# Fitting a minibinder to a plant ubiquitin-conjugating enzyme

The target is ubiquitin-conjugating enzyme E2 1 from flowering plants (Mesangiospermae), one of the enzymes that carry ubiquitin on its way to other proteins. The binding site covers an exposed face of its β-sheet, the neighbouring loops and the end of its C-terminal helix.

Target sequence: MSTPARKRLMRDFKRLQQDPPAGISGAPQDNNIMLWNAVIFGPDDTPWDGGTFKLSLQFSEDYPNKPPTVRFVSRMFHPNIYADGSICLDILQNQWSPIYDVAAILTSIQSLLCDPNPNSPANSEAARMYSESKREYNRRVRDVVEQSWTAD

The starting design is a helical minibinder of 89 residues: SLLERYIRSSEFILRFAAKENFFETLLRHFVRIMKRMIRKLNIKEAEILLEAAYKEVEEIEKENPEKAEKMFEKLRELEEFAKEVKKSQ

This is the structural model for those sequences.
């Protein structure tokens, strides 16, 4: 039987299938509309270019009033992404709004890859390197781009 | 090298798409990405990239012939695209 959260997620999925944002895709896992697999492709002409980054999204029955829990499954190196893949992003926490849908969430995360927020450091090494040595930072990003091609 | 990176990336995307239940949208992304890669490569490199993709789809066909058939269709379209784009170069 369909709850408001499940109805909203079906609508989000249909929109994502019919009109996916560039470099964004995802769907519920089989037999569980509350748990999604997603992918973000690294934006063209950035150090992230070529990356195939897997994410999981866990929704609750309070969606869309509360955000999902979103984690990178792929290994990442980014100022705002924790070692366990969790993401320090305001719209997933204190600035959540029910008007955001799954496409908007994934698009915001893709944008974060290339535009780190210095006010929300989750990885101090990445944050320091981003601010002090862009060449070294970009090399480390390239390493995780290549690692993204080996995950099951 | 750029070609080696493109081959590894495209092979992974094909394997990922074969496993996922959002196959159609992943296949569309694959085609878009391949077109961009082909534009950046010379004709010889583009041929090598496409050959590698064909070989990967042949492996996928062993376990998922239906998805592989759709992938082959797109690779044939990408071959035509490569010929068209490189004819003017």
């Amino acid at each position: 039987m369909s709850t408001p959260a499940r109805k909203r997620l079906m609508r989000d999925f249909k929109r994502l299938q019919q009109d996916p944002p560039a470099g964004i895709s995802g769907a519920p896992q089989d037999n569980n509309i509350m748990l999604w697999n997603a992918v973000i492709f690294g934006p063209d002409d950035t150090p992230w270019d070529g990356g195939t980054f897997k994410l999981s999204l866990q929704f609750s029955e309070d969606y869309p009033n509360k955000p999902p829990t979103v984690r990178f499954v792929s290994r990442m190196f980014h100022p705002n992404i924790y070692a366990d893949g969790s993401i320090c992003l305001d719209i997933l926490q204190n600035q959540w709004s029910p008007i955001y849908d799954v496409a908007a969430i994934l698009t915001s995360i893709q944008s974060l890859l290339c535009d780190p927020n210095p006010n929300s450091p989750a990885n101090s090494e990445a944050a320091r390197m981003y601010s002090e040595s862009k060449r070294e930072y970009n090399r480390r990003v390239r390493d995780v781009v290549e690692q993204s091609w080996t995950a099951d | 090298s750029l070609l080696e990176r493109y081959i590894r990336s495209s092979e992974f995307i094909l394997r990922f798409a074969a496993k996922e239940n959002f196959f159609e949208t992943l296949l569309r992304h694959f085609v878009r990405i391949m077109k961009r890669m082909i534009r950046k490569l010379n004709i010889k490199e583009a041929e090598i990239l496409l050959e590698a993709a064909y070989k990967e789809v042949e492996e996928i066909e062993k376990e998922n012939p239906e998805k592989a058939e759709k992938m082959f269709e797109k690779l044939r379209e990408l071959e035509e695209f490569a010929k068209e784009v490189k004819k003017s170069q």

Each new design makes a few replacements in the current lead, the best design so far. Every structure and every effect on binding described here is a computer prediction, not a measurement.

## 1. Asn21→Arg and Arg36→Tyr

Binder Asn21, in the loop after helix 1, hydrogen-bonds to target Asp30 and the backbone of Pro28. Binder Arg36, on helix 2, forms salt bridges with target Asp44 and Asp49. Would Asn21→Arg and Arg36→Tyr disrupt binding?

Result: Yes, predicted binding is badly disrupted.

No reliable complex emerges. Tyrosine cannot form salt bridges, and arginine is probably too long to copy asparagine's hydrogen bonds, so either could be responsible.

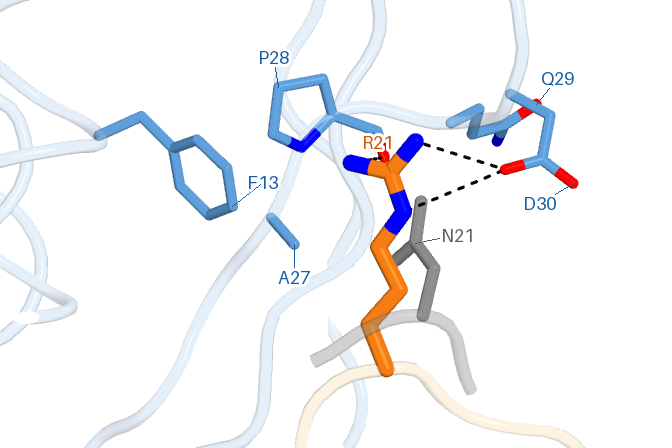
Asn21→Arg near target Pro28, Gln29 and Asp30, with the old side chain gray, the new one orange and target residues blue. Dashes in these pictures mark polar contacts in a single prediction; some don't hold up in repeat predictions, and the text doesn't count them.

## 2. Arg8→Lys and Leu26→Pro

On binder helix 1, Arg8 pairs with target Glu146 and lies against Trp149. On helix 2, Leu26 touches target Phe41. Can a design with Arg8→Lys and Leu26→Pro out-bind the current lead?

Result: No, it is predicted to fall far short.

The binder's placement becomes uncertain. Lysine keeps the positive charge, so the likelier culprit is proline, which interrupts a helix's backbone hydrogen bonds.

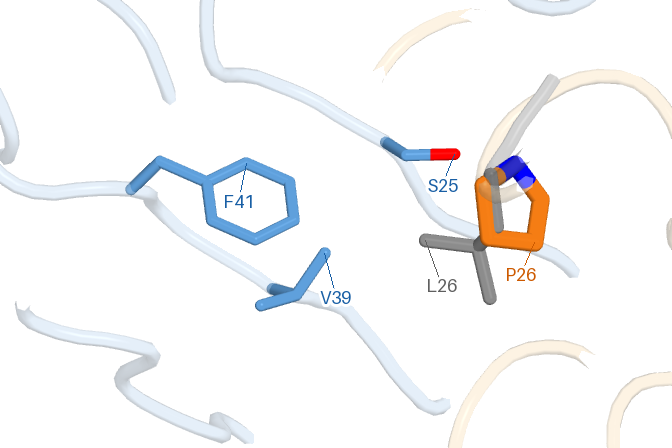
Leu26→Pro, overlaid on the earlier design's pose, beside target Ser25, Val39 and Phe41.

## 3. Arg5→Met, Phe12→Met and Phe22→Val

Binder Arg5 and Phe12, on helix 1, share target Trp149 and also meet target Glu146 and Thr52, respectively. The binder's loop residue Phe22 covers target Ser25, Gly26, Ala27 and Asn37. Are these three replacements tolerated without loss of affinity?

Result: No, much of the predicted affinity is lost.

There is no dependable pose to inspect. Removing a salt bridge and two broad aromatic rings plausibly weakens several parts of the interface at once.

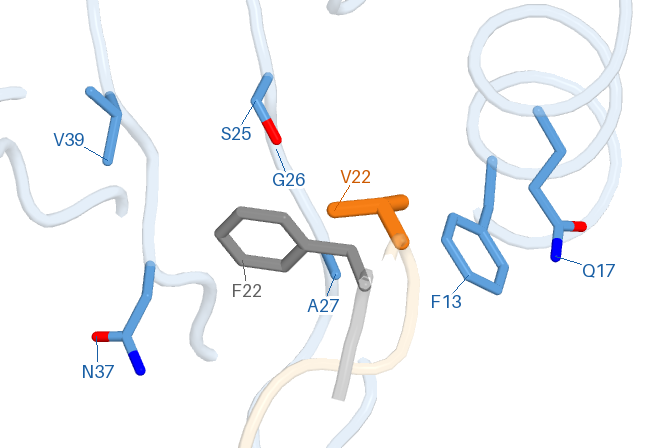
Phe22→Val with target Ser25, Gly26, Ala27, Asn37 and Val39.

## 4. Thr25→Ser and Met71→Ile

Binder Thr25, on helix 2, touches target Gln17 and hydrogen-bonds to target Ser25. Met71, on binder helix 4, makes no consistent target contact. How do Thr25→Ser and Met71→Ile affect affinity?

Result: Predicted affinity increases, and this design becomes the current lead.

The new serine keeps the hydrogen bond but gives up the Gln17 contact, while Ile71 stays out of the interface. These contacts do not explain the gain.

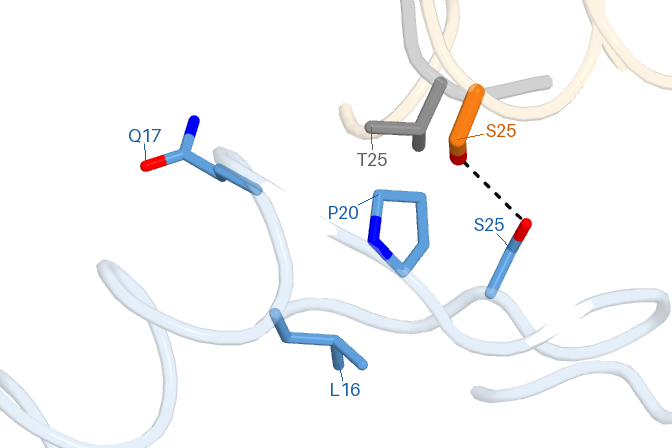
Binder Thr25→Ser beside target Gln17, Pro20 and Ser25.

## 5. Arg5→Leu, Phe16→Leu and Glu20→Trp

Binder Arg5 engages target Glu146 and Trp149. Further along helix 1, Phe16 rests on target Val39 and Lys54, while the binder's loop residue Glu20 grazes target Asn37. What are these replacements likely to do to binding?

Result: They are expected to diminish it greatly.

Binder Trp20 reaches target Asn37, Val39 and Lys54, but Leu16 hardly meets the sheet and Leu5 retains only target Trp149. A salt bridge from binder Arg32 to target Asp44 also disappears. The added packing may be too little to repay the lost charge pairs.

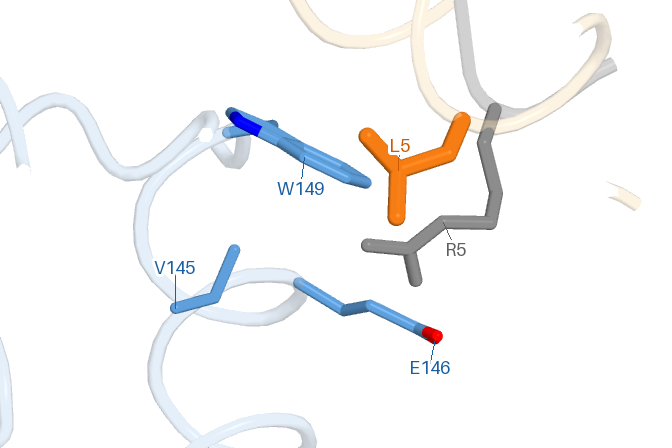
Arg5→Leu with target Val145, Glu146 and Trp149.

## 6. Arg5→Phe and His29→Met

In the current lead, Arg5 still pairs with target Glu146, and His29 on helix 2 leans against target Phe41. Would Arg5→Phe and His29→Met disrupt binding?

Result: Yes, modelled binding is much weaker.

Binder Phe5 touches target Asp49, Gly50, Val145 and Trp149, but cannot form a salt bridge. Binder Met29 meets target Gly23 instead of Phe41. Binder Leu26 also loses Phe41, and Arg32 loses its bridge to target Asp44. Poorer charge pairing and thinner coverage of Phe41 may both contribute.

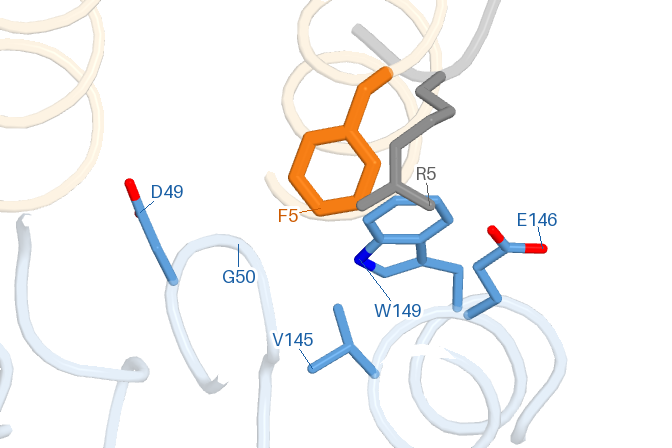
Arg5→Phe among target Asp49, Gly50, Val145, Glu146 and Trp149.

## 7. Ser9→Gln, Arg28→Tyr and Val57→Ala

Binder Ser9, on helix 1, touches target Trp149. Arg28, on helix 2, only brushes target Gln17 and Pro20, and Val57, on helix 3, has no lasting target contact. Can this design out-bind the current lead?

Result: Yes, it is predicted to, and all three replacements carry forward.

Binder Gln9 keeps the Trp149 contact and hydrogen-bonds to the backbone of target Gly50. Tyr28 settles against target Pro20, while Ala57 remains outside the interface. Binder Phe22 and Leu26 also pick up target Val39. Glutamine's reach and the favorable pairing of an aromatic ring with proline are both plausible explanations.

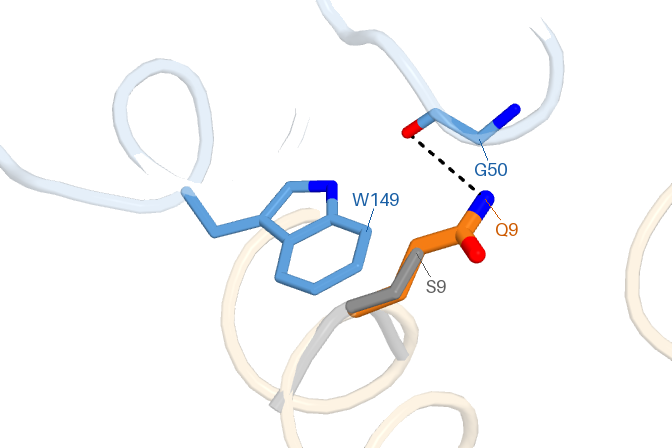
Ser9→Gln beside target Gly50 and Trp149.

## 8. Gln9→Phe and Leu26→Arg

Binder Gln9 contacts target Gly50 and Trp149, and binder Leu26 now sits over target Ser25, Val39 and Phe41. Are Gln9→Phe and Leu26→Arg tolerated without loss of affinity?

Result: No, computed affinity drops sharply.

The prediction settles on no trustworthy arrangement. Burying arginine's charge against a largely hydrophobic patch is probably costly, and phenylalanine may also crowd position 9.

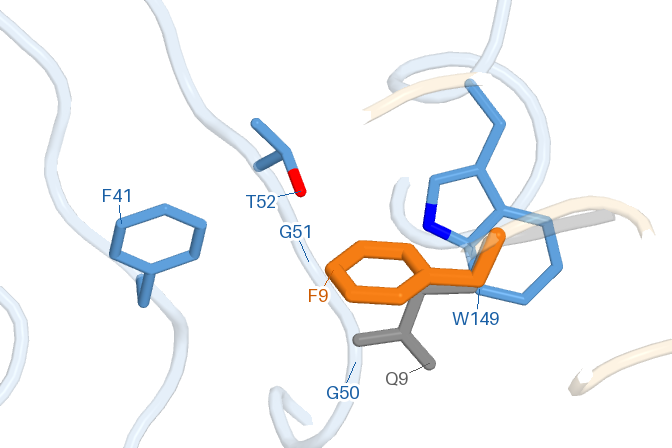
Gln9→Phe, overlaid on the earlier design's pose, near target Phe41, Gly50, Thr52 and Trp149.

## 9. Phe12→Met and Ile13→Val

Binder Phe12 nestles among target Thr52, Trp149 and Thr150, and its helix neighbour Ile13 touches target Phe41. What effect do Phe12→Met and Ile13→Val have on affinity?

Result: Predicted affinity decreases steeply.

Met12 still reaches target Thr52 and Trp149, though not Thr150, and Val13 still reaches Phe41. Binder Arg5 sits less snugly against target Glu146. These small changes hardly explain so large a loss, but the smaller side chains may fill the space less well.

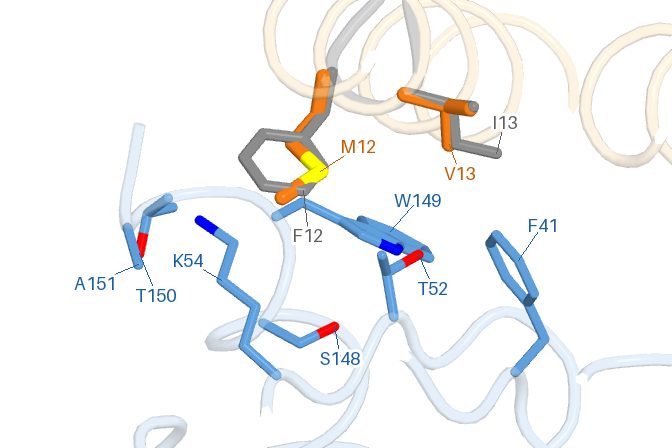
Phe12→Met and Ile13→Val with target Phe41, Thr52, Trp149 and Thr150.

## 10. Arg8→Tyr, Gln9→Val and Asn21→His

All three binder residues make polar contacts with the target: Arg8 with Glu146, Gln9 with Gly50, and Asn21 with Pro28 and Asp30. What are these replacements likely to do to binding?

Result: They are predicted to weaken it severely.

Tyr8 and Val9 both touch target Trp149 but lose their polar links. His21 keeps the bond to target Pro28 and meets Ala27, yet misses Asp30. Binder Arg36 also loses a bridge to target Asp45. Together, the missing polar contacts probably account for the decline.

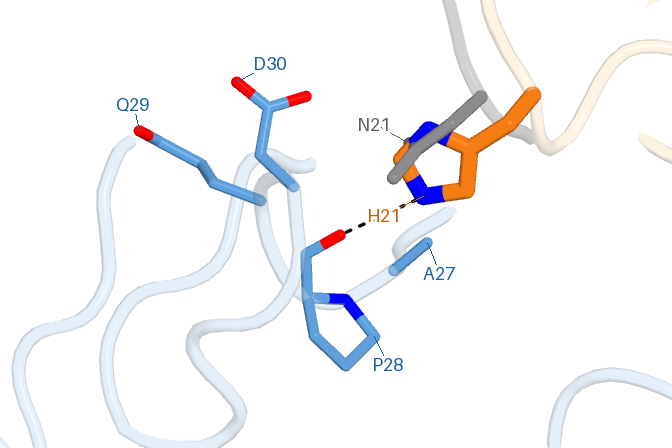
Asn21→His beside target Ala27, Pro28, Gln29 and Asp30.

## 11. Glu20→Asp and Leu26→Tyr

Binder Glu20 skims target Asn37, whereas Leu26 lies firmly against target Ser25, Val39 and Phe41. Would Glu20→Asp and Leu26→Tyr disrupt binding?

Result: Yes, the predicted disruption is large.

No convincing bound structure appears. Shortening a peripheral acidic residue seems mild, so suspicion falls on tyrosine, which may be too bulky for leucine's space.

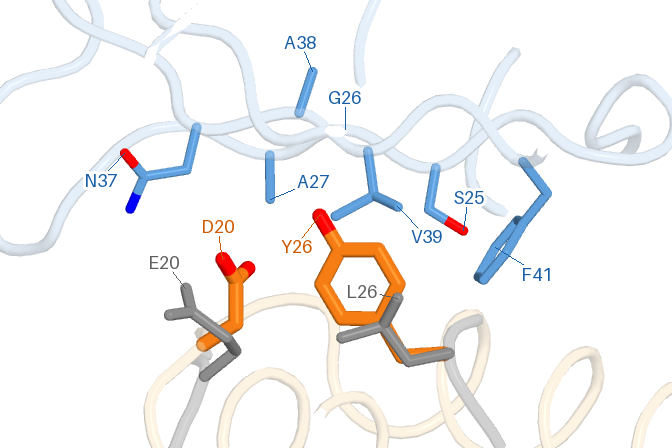
Leu26→Tyr and Glu20→Asp with target Ser25, Asn37, Val39 and Phe41.

## 12. Phe12→Met, Phe22→Thr and Lys40→Tyr

Binder Phe12 adjoins target Trp149, and Phe22 spans the target strands carrying Gly26 and Val39. Lys40, on binder helix 2, forms a salt bridge with target Asp45. Can this design out-bind the current lead?

Result: No, its computed binding falls far short.

The binder cannot be placed with confidence. As in design 3, the same two rings vanish along with a salt bridge, so the individual costs cannot be separated.

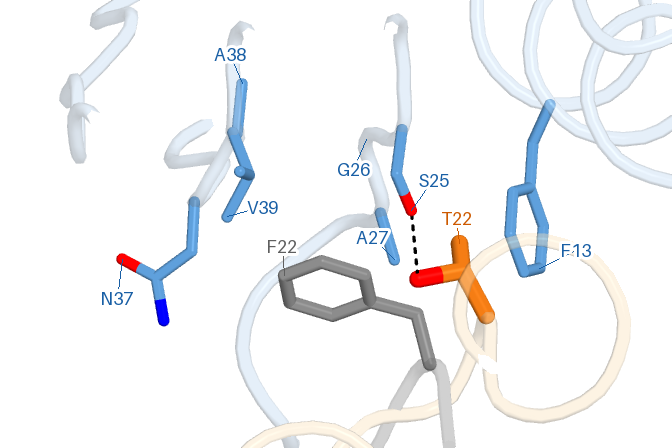
Phe22→Thr with target Ser25, Gly26, Ala27, Asn37 and Val39.

## 13. Gln9→Ile and Glu20→Met

Binder Gln9 touches target Trp149 and hydrogen-bonds to the Gly50 backbone, while Glu20 makes only glancing contact with target Asn37. Are Gln9→Ile and Glu20→Met tolerated without loss of affinity?

Result: Yes, predicted affinity is about unchanged, and the current lead stays.

Ile9 fits against target Gly50 and Trp149 without the hydrogen bond. Met20 rests on target Asn37, and binder Arg5 gains a bond to the backbone of target Asp49. Either glutamine's hydrogen bond matters little or the new contacts offset its loss.

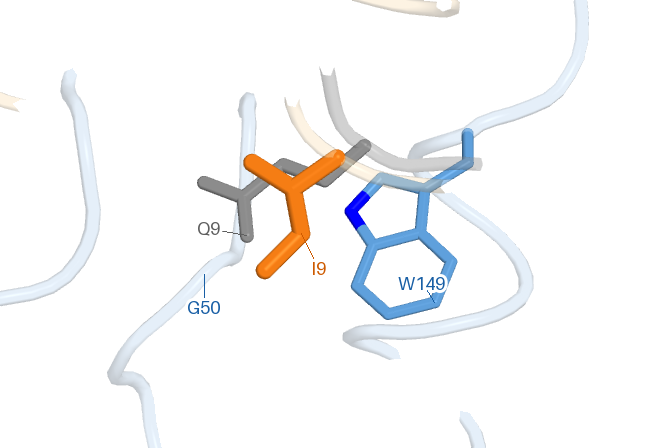
Gln9→Ile beside target Gly50 and Trp149.

## 14. Phe12→Arg and Phe16→Pro

These binder rings sit one helical turn apart, Phe12 on target Thr52, Trp149 and Thr150, and Phe16 on target Val39 and Lys54. How do Phe12→Arg and Phe16→Pro affect affinity?

Result: Modelled affinity decreases greatly.

Arg12 keeps only target Trp149, and Pro16 makes no stable contact. Binder Arg8 also lets go of target Glu146 and Trp149, and Asn21 of target Asp30. Such widespread losses suggest that helix 1 is distorted or displaced, perhaps by the proline.

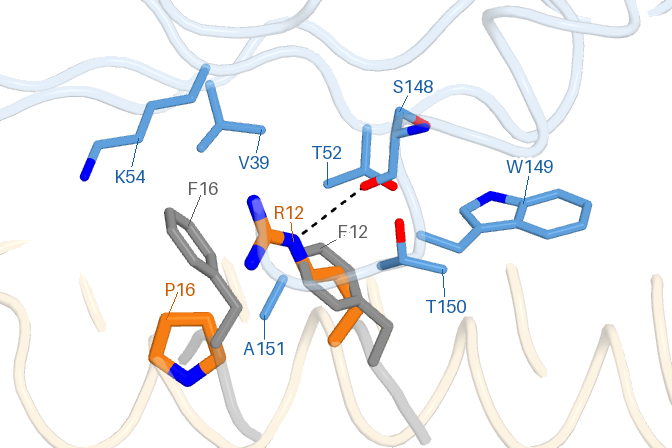
Phe12→Arg and Phe16→Pro with target Val39, Thr52, Lys54 and Trp149.

## 15. Phe16→Leu and His29→Gln

Binder Phe16 covers target Val39 and Lys54. Binder His29 now touches target Ala22, Gly23, Ile24 and Phe41, with hydrogen bonds to target Ser25 and the Ile24 backbone. What are Phe16→Leu and His29→Gln likely to do to binding?

Result: They are predicted to enhance it, and both enter the current lead.

Gln29 hydrogen-bonds to the backbone of target Pro21, Gly23 and Ile24 while staying against Phe41. Leu16 retains target Val39, and binder Arg32 gains target Ala22, although binder Gln9 loses its hydrogen bond. Glutamine's flexible amide, both donor and acceptor, may suit the exposed backbone facing position 29, but neither replacement is tested alone. Leu16 also appears in design 5, so that loss probably depends on the replacements accompanying it.

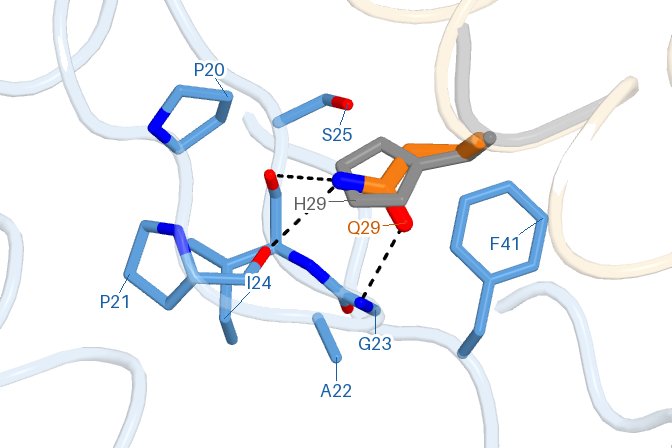
His29→Gln with target Pro21, Gly23, Ile24 and Phe41.

## What this target wants from a binder

Design 15 is the best overall, with predicted binding far better than at the start. It carries Ser9→Gln, Phe16→Leu, Thr25→Ser, Arg28→Tyr, His29→Gln, Val57→Ala and Met71→Ile.

Final sequence: SLLERYIRQSEFILRLAAKENFFESLLYQFVRIMKRMIRKLNIKEAEILLEAAYKEAEEIEKENPEKAEKIFEKLRELEEFAKEVKKSQ

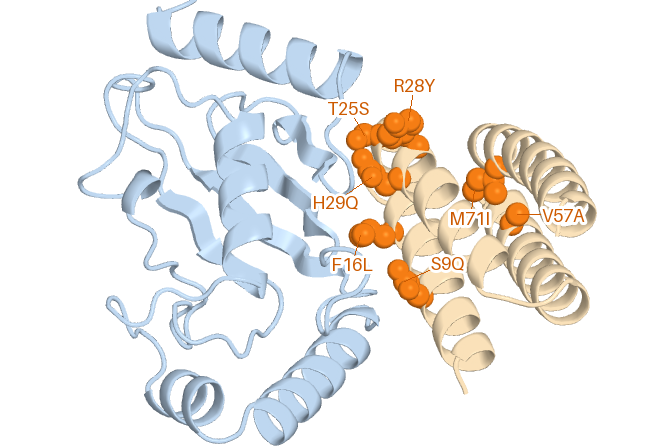
The whole final complex, with the target pale blue, the binder pale orange and side chains that differ from the start as orange spheres.

The predictions favor a closely fitted hydrophobic centre. Binder Phe12 lies beside target Trp149, binder Phe22 covers the sheet around target Gly26, and binder Ile13, Leu26 and Ile33 surround target Phe41. Other binder positions allow more choice: leucine can serve at 16, and glutamine or isoleucine at 9.

Around that centre, they favor matched polar groups. Binder Arg5 and Arg8 pair with target Glu146, while binder Arg32, Arg36 and Lys40 face the target's acidic loop of Asp44, Asp45 and Asp49. Amides at binder positions 21 and 29 bond to exposed target backbone, a small hydroxyl at 25 meets target Ser25, and an aromatic ring at 28 covers target Pro20.

Because the replacements always come in groups, the warnings are inferences. The predictions argue against trading salt bridges for hydrophobic contact, removing the rings at binder positions 12 and 22, putting proline in the interface helices, and placing a charged or bulkier side chain at binder position 26.